User: The target is a PIN domain-containing protein from the Asgard group.

Target sequence: MLIIIDSSMLMLPAEKKINLSYEFERLLPISFKVVVPEAVLDELKSLIKNGKPSIKQKANLAFQLSRKYQSLESKTRIEVDLEIERLAIEHEAIVATNDSELRLRLRRKGISVIAMYGKNKLELFGDLT

Starting minibinder sequence: QNEEAIAILEQMFYFFYENPDDDDDDDDDYSAMVRLIFELIRAVESGDRSGARRAFRQLRRYAPNSAEFEALLQRFEPLLERMQ

Structure prediction before any mutation:
Amino acid sequence: MLIIIDSSMLMLPAEKKINLSYEFERLLPISFKVVVPEAVLDELKSLIKNGKPSIKQKANLAFQLSRKYQSLESKTRIEVDLEIERLAIEHEAIVATNDSELRLRLRRKGISVIAMYGKNKLELFGDLT
Amino acid sequence: QNEEAIAILEQMFYFFYENPDDDDDDDDDYSAMVRLIFELIRAVESGDRSGARRAFRQLRRYAPNSAEFEALLQRFEPLLERMQ
């Protein structure tokens, strides 16, 4: 199973006491692989270069955390949310994101989502069974 | 030199990320530590020596009882003292 992770989820440990790997293992009863779209890596690089100071630091941390994950080839670097959706459909993947608009959009298309729910915990939205 | 100091501060963050506190509901100490680490990174990048020293003093106050983390503090401190 592939988990496509976005910028918002990668930036989450800079704000909340969450270990992403521990939470993915807790939520998923089967083996999985976390992948980072090239479009997401480019978005992080843009935030590091052009973001406000507080965002630059979180984006830099997110980019460092992303190095433990394999990259996933992207067809486009524009409109990152649409590219995440396209990749999730293509690879039959679930998406880890803390962006509520992206979550709602993906759920409407039957794509399962891992997102923050409550304090410092991730939750699976959708059905793996 | 700044790159070395920042790398050590990033290792301090990874210490907390990989070694979560025993108290699962107490994220105030985590948030304070992470904020202080980022404050230090900013102070080092901008050359704000007094801000860096102030943040480092608070970082030591919240420091976990860990030989690994103490080694990071000891590696960082001389770089802080040599800030221009």

Nothing is measured in a lab here: every structure and every effect is a computed prediction.

Is leucine in place of the binder's Ile41 predicted to be affinity-enhancing, affinity-reducing or neutral?

Expert: Neutral, so the starting design remains the baseline. Position 41 lies in the binder's second helix, but neither version can be placed reliably on the target, leaving no contacts to compare.

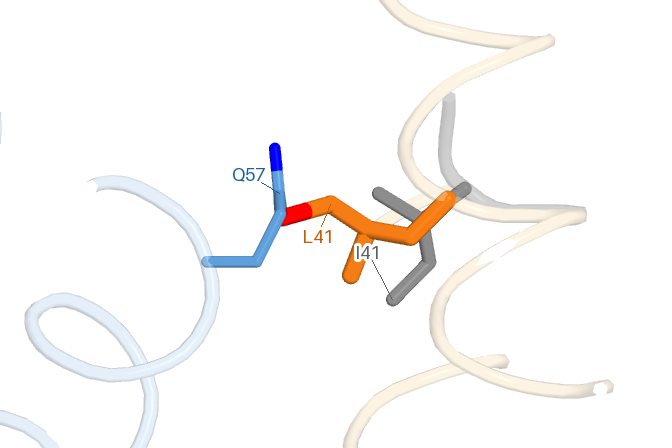
Leucine in place of Ile41 near target Gln57, with the old side chain gray, the new one orange and target residues blue. Dashes in these pictures mark polar contacts in a single prediction; the discussion ignores those that don't recur across predictions.

User: Which way does predicted affinity move with glutamate in place of Ser31 and threonine in place of Arg42?

Expert: Upward, and both second-helix mutations enter the baseline. A credible pose emerges, with Glu31 forming a salt bridge to target Lys16 and Thr42 grazing target Pro53 and Gln57. Adding an acid and removing a base may suit this lysine-rich surface, though neither mutation is tested alone.

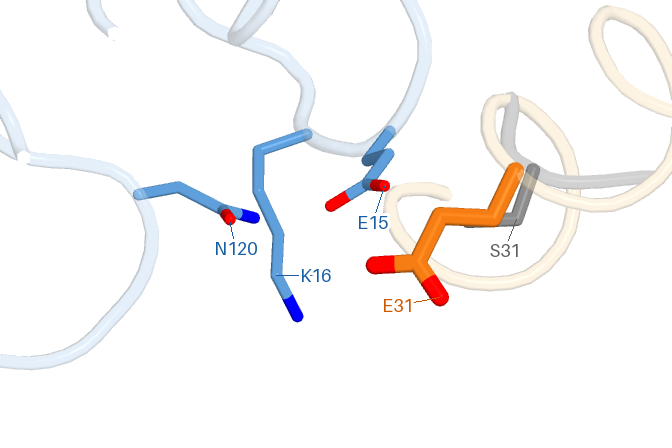
Glutamate in place of Ser31, with target Glu15, Lys16 and Asn120.

User: Is the binder expected to be worse with methionine in place of Ile41?

Expert: No, it is predicted to bind about the same, and the baseline stands. Ile41 has no consistent contact, and methionine only brushes target Gln57. Small packing changes around target Ala14 and Lys58 bring no net benefit.

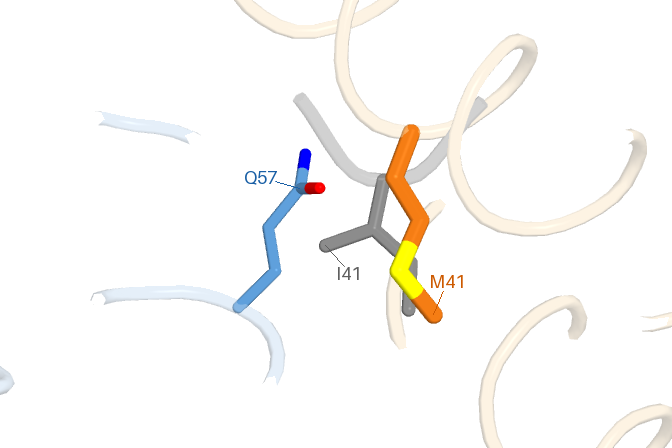
Methionine in place of Ile41, with target Gln57.

User: Do leucine in place of Tyr14 and serine in place of Asp27 make a poorer predicted binder?

Expert: No, a better one in the prediction, and both are kept. In the first helix, Leu14 rests against target Leu65 as tyrosine did. In the second, Ser27 retains the hydrogen bond to target Asn120 and contact with Lys17, but leaves Lys119. Binder Glu10, Phe13 and Phe38 gain packing, so the benefit may be indirect.

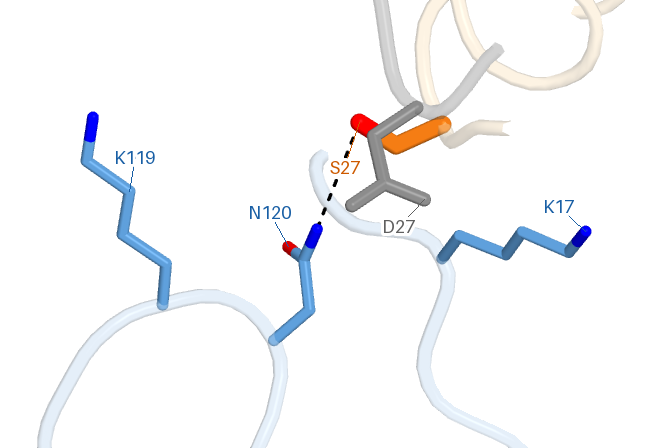
Serine in place of Asp27, with target Lys17, Lys119 and Asn120.

User: How would you classify the predicted effect of histidine in place of Tyr17?

Expert: Strongly affinity-reducing in the model, so tyrosine stays. Both rings reach from the first helix to target Pro13, Asn19 and Leu65, and a backbone hydrogen bond to Asn19 persists. However, histidine bonds to the target backbone at Ile18 instead of Leu20, suggesting that the longer reach of tyrosine's hydroxyl matters.

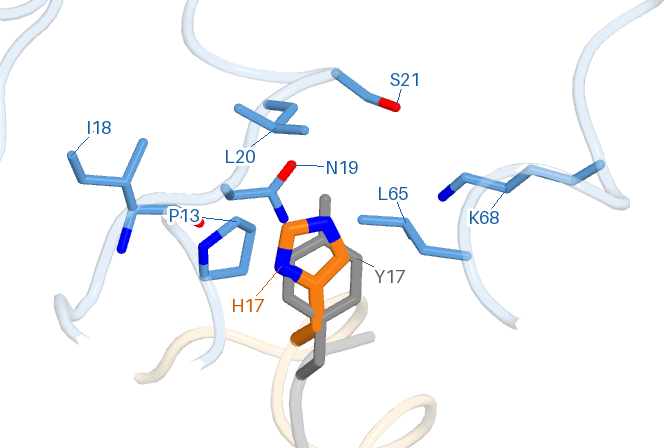
Histidine in place of Tyr17, with target Pro13, Ile18, Asn19, Leu20 and Leu65.

User: Where does computed affinity go with isoleucine in place of Asp25 and valine in place of Phe38?

Expert: Upward, making this the baseline. Ile25, in a loop, adds a backbone hydrogen bond to target Lys17. The smaller Val38 keeps target Gln57 but gives up phenylalanine's contacts with Lys58 and Leu61, while binder Glu45 gains a salt bridge to target Lys56. Less bulk might let the second helix settle differently, but either mutation could be responsible.

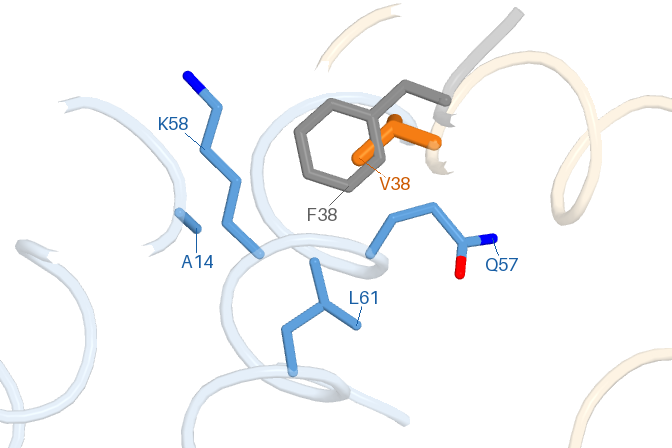
Valine in place of Phe38, with target Ala14, Gln57, Lys58 and Leu61.

User: Is predicted binding worse with isoleucine in place of Glu10 and tryptophan in place of Glu18?

Expert: No, about the same, and neither is kept. The first helix loses a hydrogen bond to target Asn60 and a salt bridge to Lys68. Ile10 still meets target Gln64, and Trp18 lies against target Ser21 and Lys68, so packing may offset the polar losses.

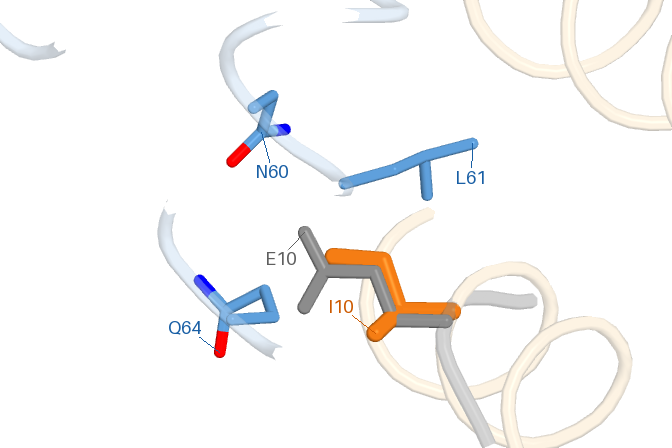
Isoleucine in place of Glu10, with target Asn60, Leu61 and Gln64.

User: Does the model make tryptophan in place of Tyr17 a poorer binder than the baseline?

Expert: Yes, a poorer predicted binder, so it is dropped. Tryptophan preserves tyrosine's packing and also touches target Leu20, but the hydrogen bonds to target Asn19 and Leu20 vanish. A larger ring apparently cannot make up for them.

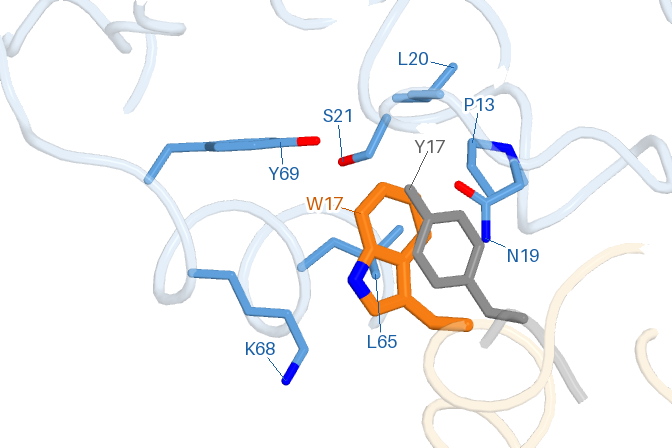
Tryptophan in place of Tyr17, with target Pro13, Asn19, Leu20 and Leu65.

User: Is methionine in place of Pro20 expected to enhance affinity, reduce it or be neutral?

Expert: It enhances predicted affinity and joins the baseline. This first-helix residue keeps its backbone hydrogen bond to target Lys17 and its contact with Asn19, while trading target Tyr22 for packing against Lys17 and Ile18. The long, flexible side chain probably follows this target loop better than proline's compact ring.

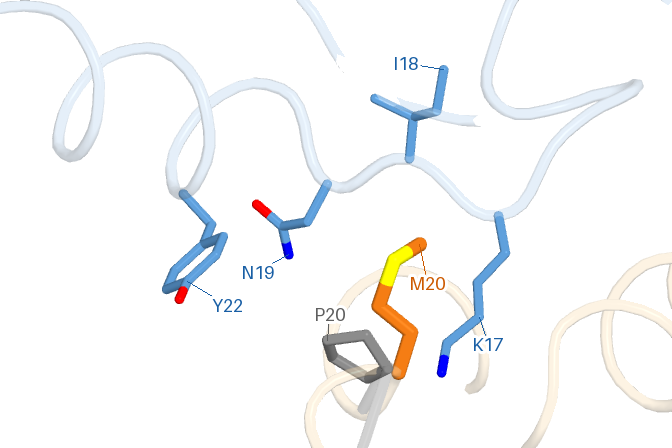
Methionine in place of Pro20, with target Lys17, Ile18, Asn19 and Tyr22.

User: Which direction does modelled affinity take with asparagine in place of Ile6 and glutamine in place of Tyr17?

Expert: Sharply downward, leaving the baseline unchanged. The pose shifts, and Asn6 in the first helix engages target Gln64 and Arg67. Gln17 replaces tyrosine's whole network with a hydrogen bond to the backbone of target Ile18. Losing the ring is a plausible cause, though this step does not isolate it.

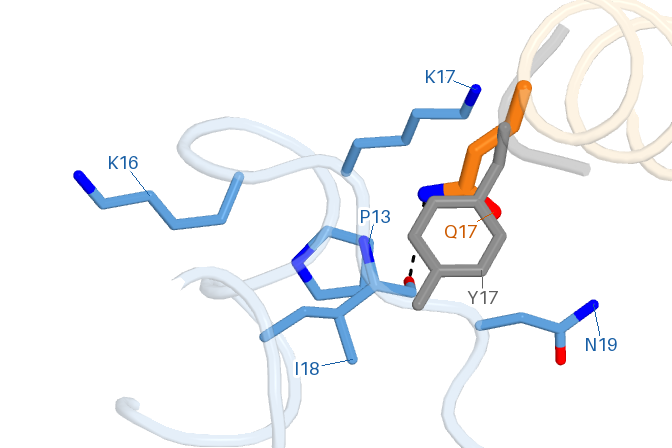
Glutamine in place of Tyr17, with the old binder laid onto the new pose near target Pro13, Ile18 and Asn19.

User: Is binding expected to be worse with glycine in place of Glu31 and phenylalanine in place of Ile41?

Expert: Yes, far worse in the prediction, and both are discarded. Phe41 adds target Leu61 to its Gln57 contact, while Gly31 loses light contacts with target Glu15, Lys16, Lys17 and Asn120. These changes hardly explain so large a drop. Glycine may loosen the helix and remove a useful charge, or the rigid ring may fit poorly.

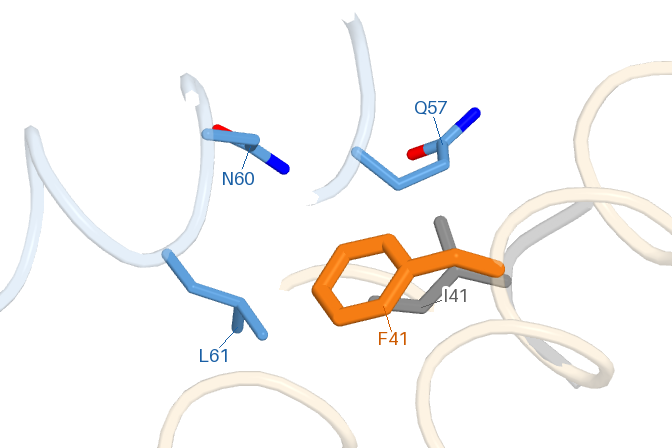
Phenylalanine in place of Ile41, with target Gln57, Asn60 and Leu61.

User: Is the variant with glutamate in place of Tyr17 and leucine in place of Glu45 a poorer predicted binder?

Expert: Yes, much poorer, so the baseline holds. Glu17 gains a salt bridge to target Lys68, but binder Glu18 loses its own, and the hydrogen bond to target Leu20 disappears. Nonpolar Leu45 forfeits the salt bridge to target Lys56 and the hydrogen bond to Gln57. Both mutations could contribute.

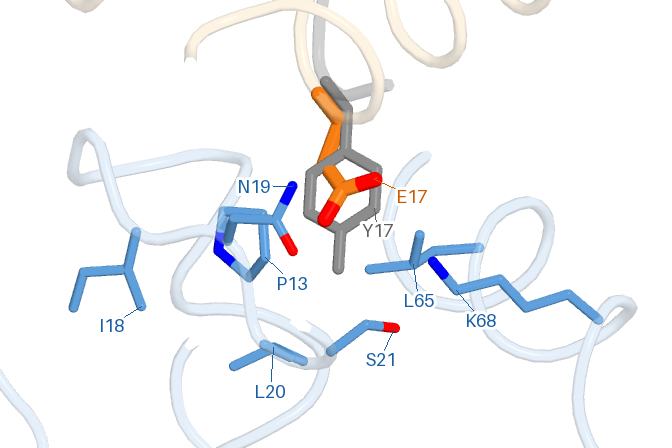
Glutamate in place of Tyr17, with target Pro13, Asn19, Leu20, Leu65 and Lys68.

User: How do the predictions classify lysine in place of Glu18 together with aspartate in place of Met20?

Expert: As strongly affinity-reducing, so neither carries forward. Lys18 puts a like charge where the salt bridge to target Lys68 was. Short, charged Asp20 only skims target Asn19 and Tyr22, losing methionine's hold on Lys17 and Ile18. Their shares of the loss cannot be separated.

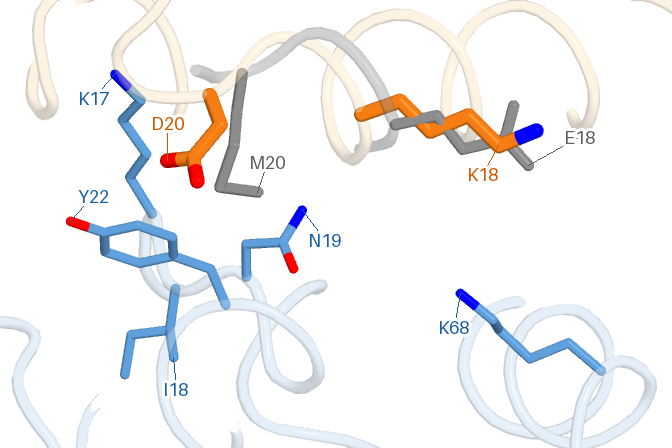
Aspartate in place of Met20 and lysine in place of Glu18, with target Lys17, Ile18, Asn19, Tyr22 and Lys68.

User: Which way does predicted affinity move with aspartate in place of Glu18 and methionine in place of Ile41?

Expert: Upward, and both enter the baseline. Asp18 preserves the salt bridge to target Lys68, while Met41 extends from target Gln57 to Asn60 and Leu61. Methionine alone is neutral in an earlier step, so the gain may come from aspartate, the pairing or methionine's altered surroundings, which now include binder Val38.

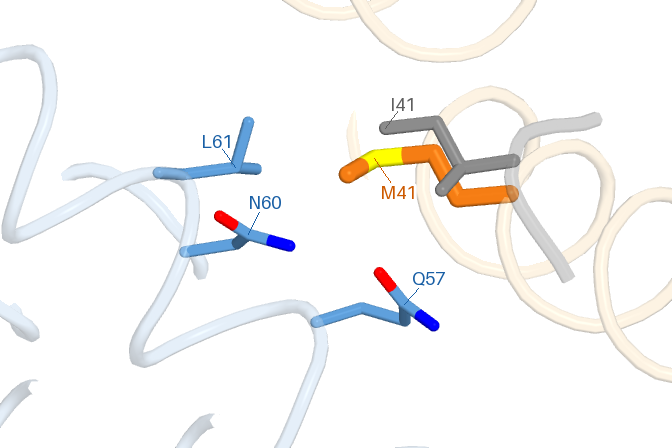
Methionine in place of Ile41, with target Gln57, Asn60 and Leu61.

User: Is modelled binding worse with glycine in place of Arg35 and glycine in place of Ser50?

Expert: No, about the same, and the baseline stays. These positions, in the second and third helices, make no lasting target contact before or after, which probably explains the tolerance.

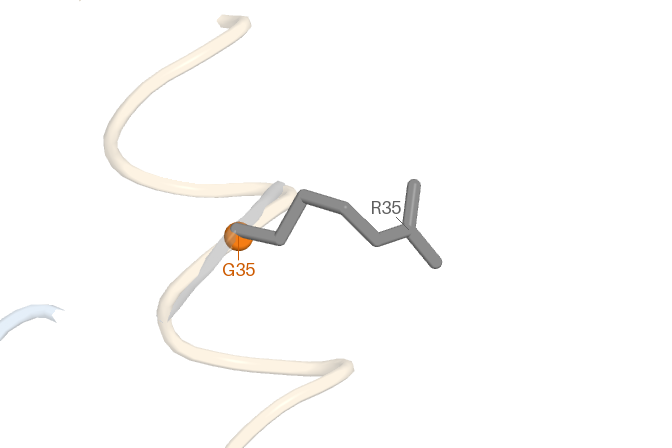
Glycine in place of Arg35, with no target residue close enough to draw.

User: Does glutamine in place of Glu45 give a poorer predicted binder?

Expert: No, an equivalent one, and glutamate is retained. The neutral amide loses the salt bridge to target Lys56 but still hydrogen-bonds to Gln57, suggesting that the charge is dispensable.

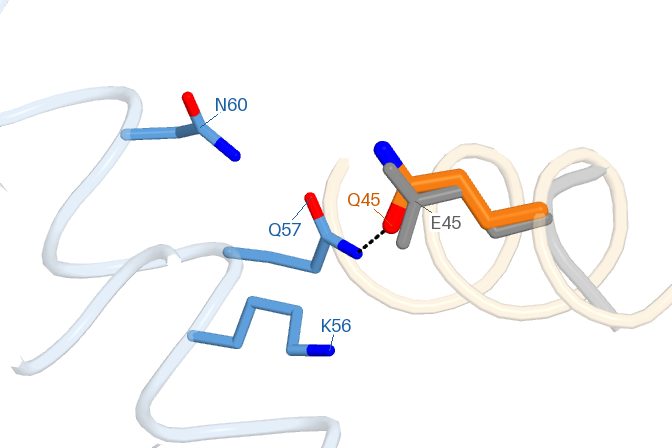
Glutamine in place of Glu45, with target Lys56, Gln57 and Asn60.

User: Which design is best overall?

Expert: The baseline carrying Leu14, Asp18, Met20, Ile25, Ser27, Glu31, Val38, Met41 and Thr42. It is predicted to bind far better than the start, with a confidently modelled interface.

Its sequence: QNEEAIAILEQMFLFFYDNMDDDDIDSDDYEAMVRLIVELMTAVESGDRSGARRAFRQLRRYAPNSAEFEALLQRFEPLLERMQ

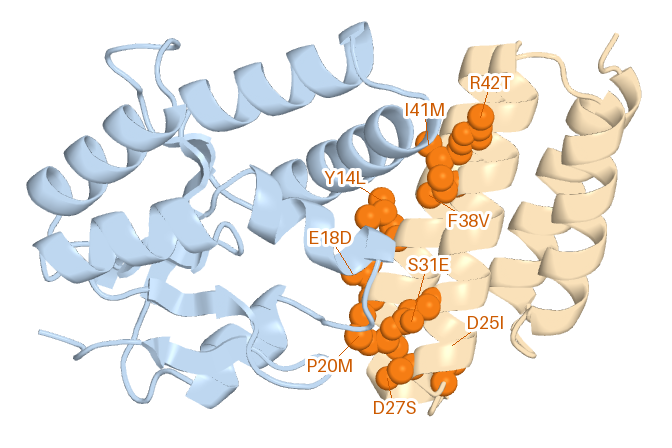
The final complex, with the target pale blue, the binder pale orange and side chains that differ from the start as orange spheres.

User: What does this target want from a binder?

Expert: The predictions most clearly favor tyrosine at binder position 17, lying against target Pro13, Asn19 and Leu65 and hydrogen-bonding to the backbone of Leu20. Every replacement tried loses that bond and fares worse. Nearby, they favor flexible methionine at 20 along target Lys17 to Asn19. An acid at 18 suits target Lys68, although a variant with tryptophan there is tolerated.

In the second helix, the favored combination has serine at 27 bonding to target Asn120, glutamate at 31 beside target Lys16, and compact valine at 38 and methionine at 41 against target Gln57, though all arrive in paired mutations. Position 45 accepts an acid or an amide as a partner for Gln57. Binder Phe13, Tyr30 and Val34 supply further packing but are never varied.

The predictions argue against replacing Tyr17, pairing lysine at 18 with aspartate at 20, or pairing glycine at 31 with phenylalanine at 41.